Interviewer: The target is a glyoxalase from Planctomycetales, with this sequence: MTETNLRVADIRPFIGAKHFDTSRDFYVALGWRVTYDSGDLRVLELAGHRFYLQNYFNKEWCNNTMLHVAVDDVEAWYEHVTKAFADNALARVARISTRIKDEGYARVFHVWDPSGVLIHFAQFANS

The starting minibinder is: SEIFLKLFELIDDDATLEELEAFVDNSSLDEEEKSLLRRFASEAVNMSAETKAFYLRNYGSMDKEDALQAIEFFIQ

Computed backbone of the complex, before any changes:
């Protein structure tokens, strides 16, 4: 019996950038790696998960874009991101929420990337 | 916060610029915060219905400091 091959190697959202190099540097400072780099497109990877950073900006698109980063230890991530902000002066172009909040389903803090993309760092209540 | 939840509700209900400015002016926010929100209000009246609903859903329950940070990006 021949199996139909529907294997998916990856699913990658495209994320815009107001300033292409500033966004790259922001994600690298938080721990992403660049695994492909061109003038118009980069692949950013964290823990085997990938997205495309695109050298294209639309304010409304970025302000309506969210990433959800489910983590095992949200306190450790909050400390990590806070340190990265301090070490790399990221508050000049990005923002981090003032505290971790318990939203019932998860304990969450928020980060705005340099283009206005909202990143949730969340530890699910049953994790 | 109560202030930001109401602000985003007014926006989603298609409040006029004058109504948004009156709400902001009558709030307990300081003058720097009010100035930021007046700038936001002038953009918000022109947002799509989808964006207004998205902002209410995702930012309406944030505390004051986080909502202000988001608004800086909304008016960038």
């Amino acid at each position: 019996m021949t199996e139909t091959n529907l294997r998916v190697a990856d699913i990658r959202p495209f994320i815009g950038a107001k300033h292409f190099d500033t966004s790259r540097d922001f994600y690298v400072a938080l721990g992403w790696r660049v695994t492909y780099d061109s003038g118009d497109l980069r692949v950013l990877e964290l823990a085997g998960h990938r997205f495309y950073l695109q050298n294209y900006f639309n304010k409304e698109w970025c302000n309506n874009t969210m990433l959800h980063v489910a983590v095992d230890d949200v306190e450790a991530w909050y400390e990590h991101v806070t340190k990265a902000f301090a070490d790399n002066a990221l508050a000049r172009v990005a923002r981090i929420s003032t505290r971790i909040k318990d939203e019932g389903y998860a304990r969450v803090f928020h980060v705005w990337d340099p283009s206005g993309v909202l990143i949730h760092f969340a530890q699910f209540a049953n994790s | 916060s109560e202030i930001f939840l109401k602000l985003f509700e007014l926006i989603d209900d298609d409040a006029t610029l004058e109504e948004l400015e009156a709400f902001v002016d009558n709030s307990s926010l300081d003058e720097e915060e009010k100035s930021l929100l007046r700038r936001f209000a002038s953009e918000a009246v022109n947002m799509s219905a989808e964006t207004k609903a998205f902002y209410l859903r995702n930012y309406g329950s944030m505390d004051k400091e986080d909502a202000l940070q988001a608004i800086e990006f909304f008016i960038q």

Designer: All structures and outcomes here are computed, with effects on binding inferred from models of the complex rather than measured.

Interviewer: What happens with the binder's Phe73 to Ile, in helix 5?

Designer: The mutant is a far better predicted binder and becomes the working design. Ile keeps the packing against the target's Ala94, Arg95 and Trp112, giving up Pro114, Gly116 and a backbone hydrogen bond to Asn63. Meanwhile the binder's Gln76 gains hydrogen bonds to the target's Lys18, Val93 and Pro114. The smaller side chain may let the end of the binder settle more comfortably.

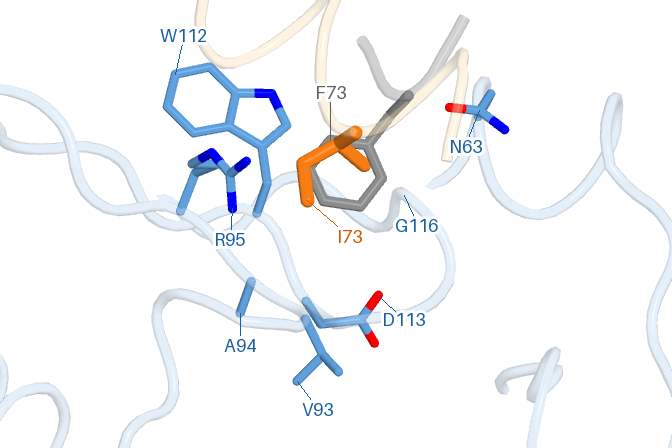
Phe73 to Ile near the target's Ala94, Arg95 and Trp112, with the old side chain gray, the new one orange and target residues blue. Here and below, any dashes link polar atoms that lie close in one sampled model; the discussion ignores those that don't recur across predictions.

Interviewer: And Gln69 to Ser, in the same helix?

Designer: That gives a better predicted binder, so Ser is carried forward. It still lies against the target's Arg95 and Trp112, but loses Gln's hydrogen bonds to Arg95 and the Ile96 backbone. The contacts alone don't explain the gain.

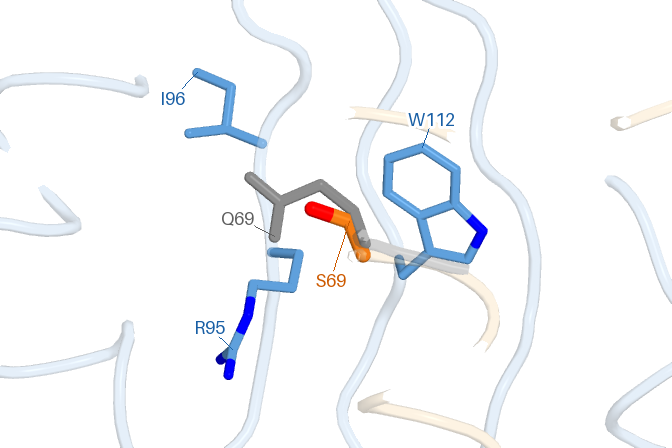
Gln69 to Ser beside the target's Arg95, Ile96 and Trp112.

Interviewer: What about Asp66 to Leu together with Phe74 to Leu?

Designer: This mutant is a far poorer predicted binder, with no reliable placement on the target. In the working design, Asp66 hydrogen-bonds to the side chain and backbone of the target's Thr98, which a Leu side chain cannot do. Phe74 rests on the target's Lys59 and Asn63. Either replacement could be responsible.

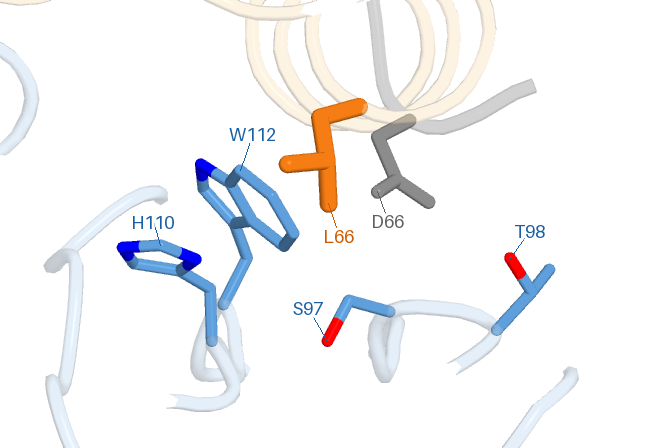
Asp66 to Leu near the target's Ser97 and Thr98.

Interviewer: How about Thr51 to Leu in helix 4, with Asp63 to Phe in the following loop?

Designer: The pair makes a better predicted binder, and both join the working design. Thr51 hydrogen-bonds to the target's Glu60 and Asn64, whereas Leu packs across Glu60, Asn63 and Asn64. The binder's Phe63 trades a salt bridge with the target's Arg99 for packing against it. Even polar residues offer carbon surfaces to cover, which may help here, but the credit can't be divided.

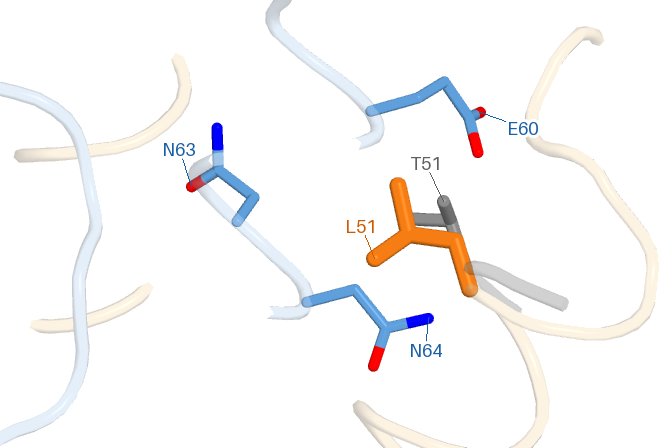
Thr51 to Leu beside the target's Glu60, Asn63 and Asn64.

Interviewer: What comes of Glu43 to Gln in helix 3, plus Ser61 to Glu in a loop?

Designer: A far poorer predicted binder, whose position on the target is uncertain. Gln lacks the charge for Glu43's salt bridge with the target's Lys59, while Ser61 only grazes the target's Lys101. Losing the bridge is a plausible cause, though the added Glu could also matter.

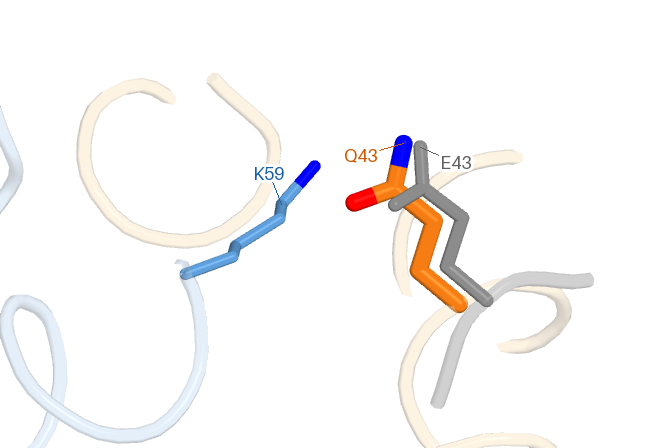
Glu43 to Gln near the target's Lys59, with the mutant laid onto the earlier design's pose.

Interviewer: And Glu72 to Leu, in helix 5?

Designer: The result is a far poorer predicted binder that finds no dependable pose. Glu72 both lies along the target's Arg95 and forms a salt bridge with it. Leu could offer only packing, so the charge probably matters.

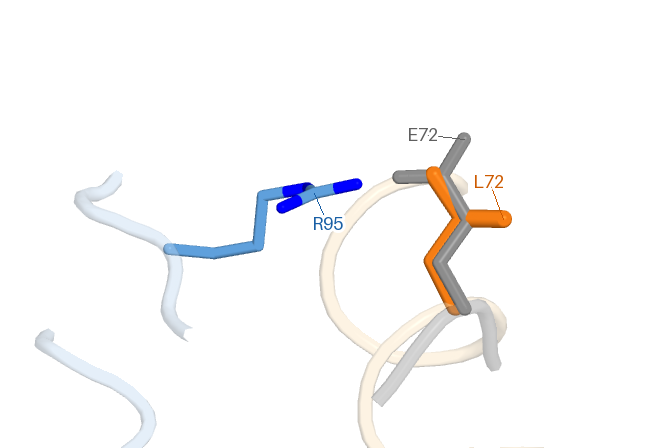
Glu72 to Leu beside the target's Arg95, overlaid on the earlier design's pose.

Interviewer: What does Gln76 to Phe do, at the binder's C-terminus?

Designer: It makes a far poorer predicted binder. The backbone hydrogen bond to the target's Lys18 survives, but the hydrogen bonds to the Val93 and Pro114 backbones go, as does the packing on Val93. Those backbone groups seem to need a polar partner, which an aromatic ring doesn't supply.

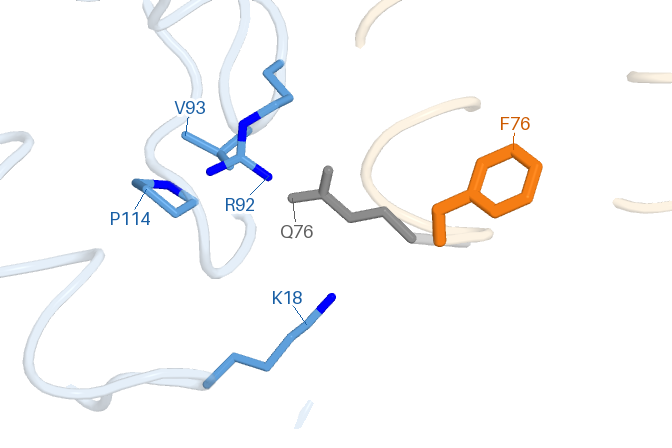
Gln76 to Phe among the target's Lys18, Arg92, Val93 and Pro114.

Interviewer: What about Asp66 to Val by itself?

Designer: This is a far poorer predicted binder, and it cannot be placed with confidence. Asp sits against the target's Ser97 and Thr98, and Val's side chain cannot reproduce its hydrogen bonds to Thr98. That suggests losing Asp could also be enough to explain the earlier double Leu mutant.

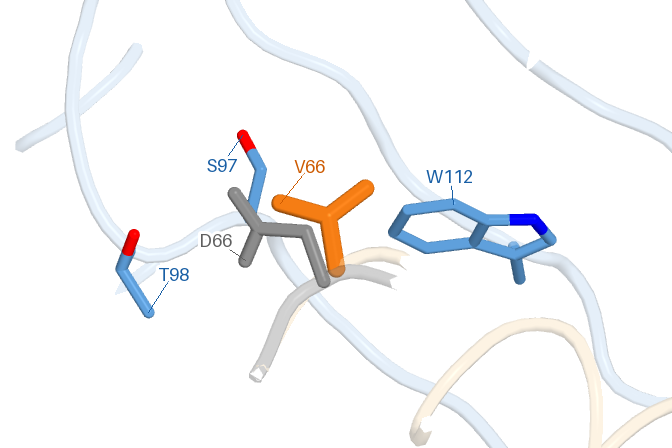
Asp66 to Val near the target's Ser97 and Thr98, shown on the earlier design's pose.

Interviewer: And Leu51 to Gln with Phe74 to Ile?

Designer: Together they yield a far poorer predicted binder. Gln51 hydrogen-bonds to the target's Asn64 and the Asn63 backbone, but loses Leu's packing. Ile74 keeps the backbone hydrogen bond to the target's Lys59 without covering Lys59 and Asn63 as Phe does. The new hydrogen bonds apparently don't repay the packing lost across both positions.

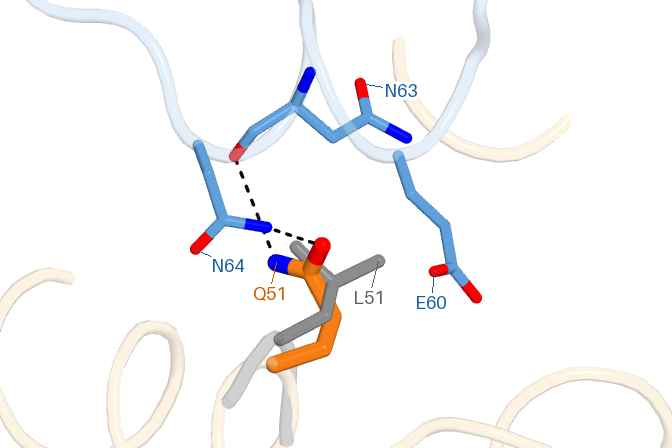
Leu51 to Gln beside the target's Glu60, Asn63 and Asn64.

Interviewer: How does Asp66 to Thr fare?

Designer: It too is a far poorer predicted binder, without a trustworthy pose. Thr has a hydroxyl, but it is uncharged and branches close to the backbone. With Leu and Val also unfavorable, the target's Thr98 seems to call for Asp's carboxylate and shape, beyond mere polarity.

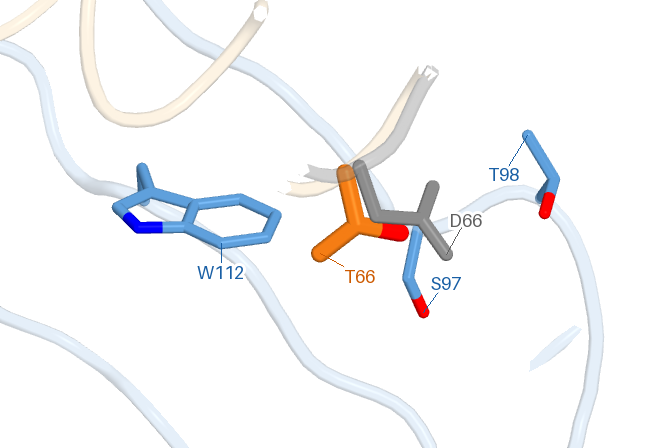
Asp66 to Thr near the target's Ser97 and Thr98, placed on the earlier design's pose.

Interviewer: What about Glu43 to Lys with Ile73 to Val?

Designer: The combination is a far poorer predicted binder. Lys43 has no stable contact with the target, and like charges would repel where Glu pairs with Lys59. Val73 keeps the target's Arg95 and Trp112 but no longer reaches Ala94, and the binder's Gln76 lets go of the target's Val93. Both replacements may contribute.

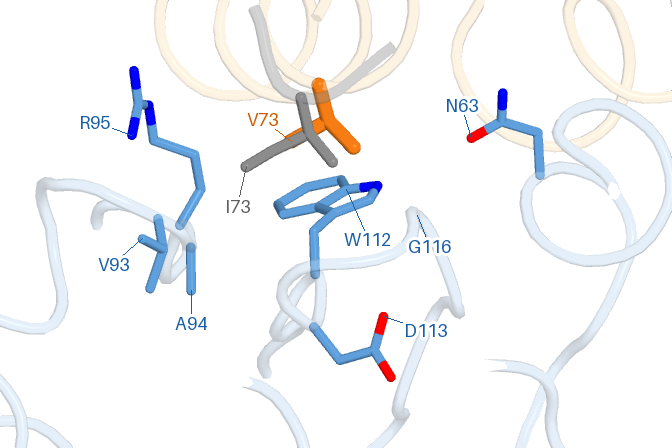
Ile73 to Val near the target's Ala94, Arg95 and Trp112.

Interviewer: And Ser48 to Thr, in the loop before helix 4, with Glu65 to Phe in helix 5?

Designer: They give a far poorer predicted binder with no clear docking position. Ser48 holds the target's Glu60 through backbone and side-chain hydrogen bonds, and Glu65 leans on the target's Thr98. Added bulk might disturb either spot, but the cause is unresolved.

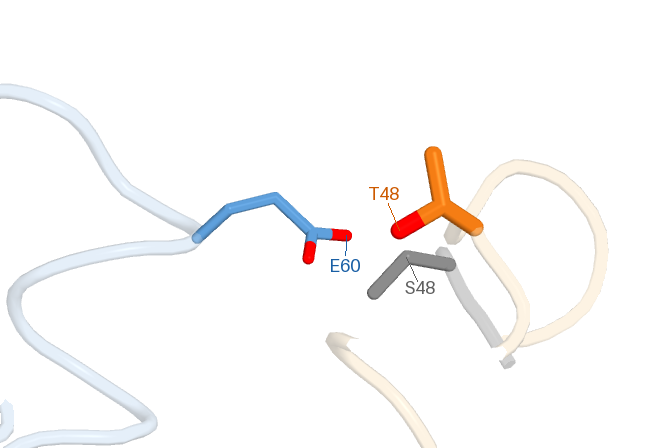
Ser48 to Thr beside the target's Glu60, superposed on the earlier design's pose.

Interviewer: What happens with Leu51 to Ala alone?

Designer: Ala makes a far poorer predicted binder. It still touches the target's Glu60 but falls short of Asn63 and Asn64, and the binder's Asn58 loses contact with the target's Leu118. This isolates position 51 and suggests that Leu's reach matters.

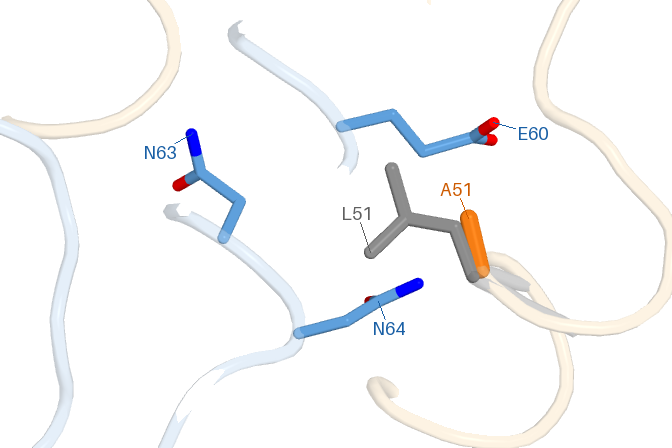
Leu51 to Ala near the target's Glu60, Asn63 and Asn64.

Interviewer: And Glu50 to Asn in helix 4, with Phe63 to Asn?

Designer: The mutant is about as good a predicted binder, and the working design stays unchanged. Either residue at 50 only brushes the target's Asn64. At the binder's position 63, packing on the target's Arg99 gives way to a hydrogen bond with Thr98. The ring seems dispensable, hinting that Leu51 matters more in their earlier joint gain.

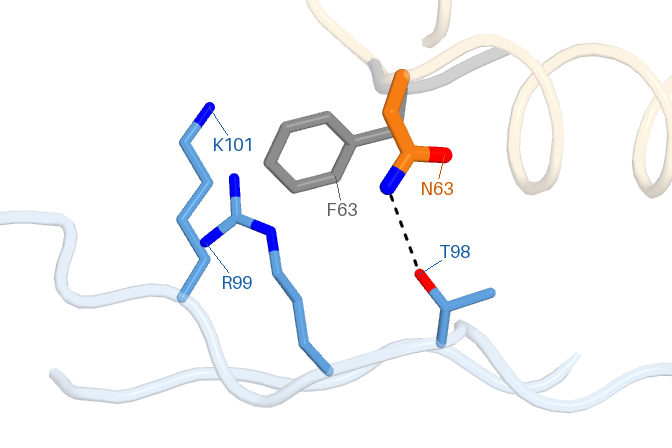
Phe63 to Asn near the target's Thr98, Arg99 and Lys101.

Interviewer: What about Met62 to Leu, in that same loop?

Designer: Here we get a far poorer predicted binder, with no convincing pose. Met62 nestles against His110 and Trp112 on a target strand. Leu is also hydrophobic, but shorter and branched, so the fit may depend on Met's slender, flexible chain.

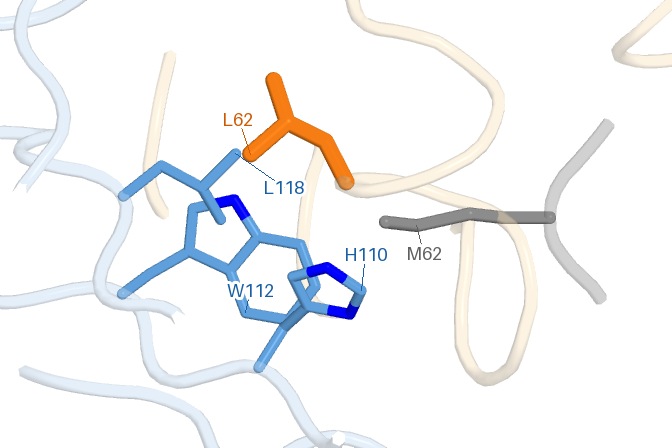
Met62 to Leu near the target's His110 and Trp112, laid onto the earlier design's pose.

Interviewer: And Ala70 to Gln, in helix 5?

Designer: That mutant is a far poorer predicted binder, and its placement is unreliable. Ala70's methyl lies directly against the target's Trp112. There is probably no room for a longer, polar side chain.

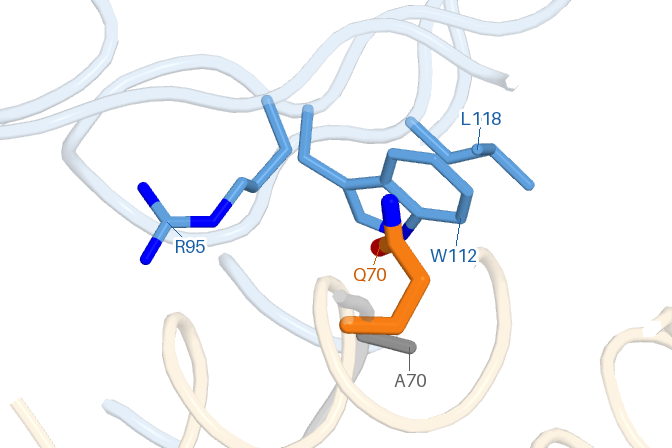
Ala70 to Gln beside the target's Trp112, overlaid on the earlier design's pose.

Interviewer: What does Phe74 to Glu do?

Designer: It produces a far poorer predicted binder. Glu gains a salt bridge with the target's Lys59 and a hydrogen bond to Asn63, but loses the ring's packing on both. The binder's Leu51 and Asn58 also shed contacts. Covering this surface seems worth more than pairing with its polar groups.

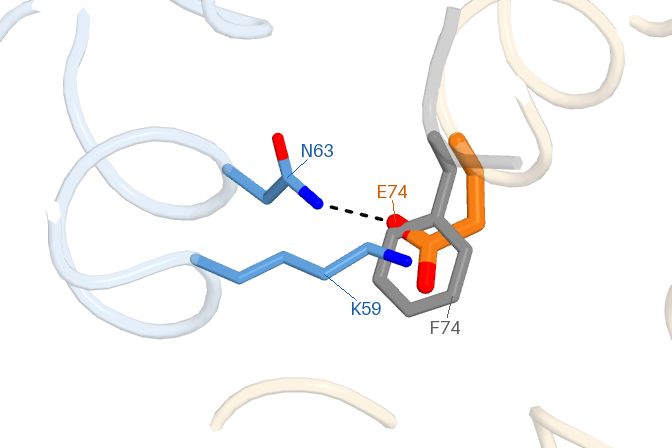
Phe74 to Glu beside the target's Lys59 and Asn63.

Interviewer: How about Leu51 to His?

Designer: With His, the design is a far poorer predicted binder. The ring packs on the target's Glu60 and Asn64 but misses Asn63, and the binder's Ser48 loses its backbone hydrogen bond to Glu60. Alongside Thr, Gln and Ala, this suggests the site prefers a nonpolar side chain that spans the whole patch.

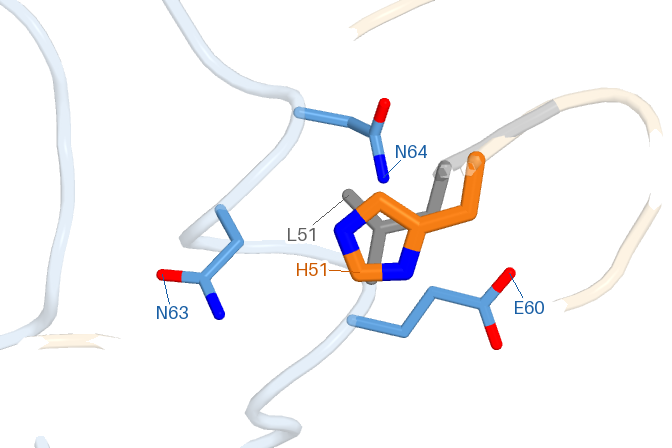
Leu51 to His near the target's Glu60, Asn63 and Asn64.

Interviewer: And Glu50 to Pro with Phe54 to Tyr, both in helix 4?

Designer: The outcome is a far poorer predicted binder, lacking a well-defined pose. Glu50 hardly meets the target, but Pro could distort the helix. Phe54 packs on the target's Asn64 and Met66, where an added hydroxyl might not fit. These effects can't be separated.

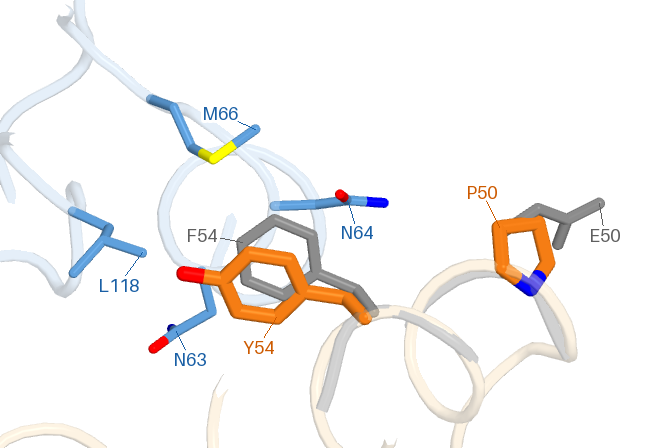
Phe54 to Tyr and Glu50 to Pro near the target's Asn64 and Met66, shown on the earlier design's pose.

Interviewer: Which design comes out best overall?

Designer: The one carrying Thr51 to Leu, Asp63 to Phe, Gln69 to Ser and Phe73 to Ile. It is a far better predicted binder than the start, with a confidently modelled interface: SEIFLKLFELIDDDATLEELEAFVDNSSLDEEEKSLLRRFASEAVNMSAELKAFYLRNYGSMFKEDALSAIEIFIQ

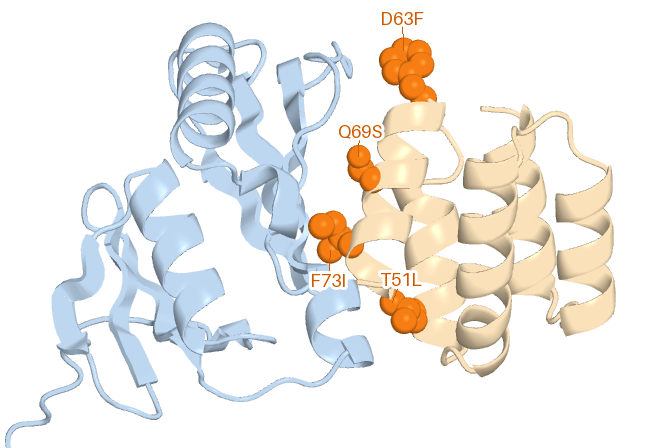
The whole final complex, with the target pale blue, the binder pale orange and side chains that differ from the start as orange spheres.

Interviewer: So what does this target want from a binder?

Designer: The predictions favor closely fitted side chains around the target's Trp112: flexible Met62, small Ser69 and Ala70, and Ile73 rather than Phe. The binder's Tyr59 also sits there, though it is never varied. Over the target's helical stretch from Lys59 to Asn64, they favor nonpolar cover from Leu51 and Phe74, with Phe54 packing alongside.

They also favor specific polar partners: the binder's Asp66 for the target's Thr98, Glu72 for Arg95, and Gln76 for the Val93 and Pro114 backbones. Glu43 for the target's Lys59 and Ser48 for Glu60 look worth keeping, though they are only changed in combinations. The binder's positions 50 and 63 appear to tolerate Asn.

The models argue against making those polar anchors hydrophobic, crowding Trp112, shrinking Leu51, or trading the packing at 51 and 74 for hydrogen bonds or charges.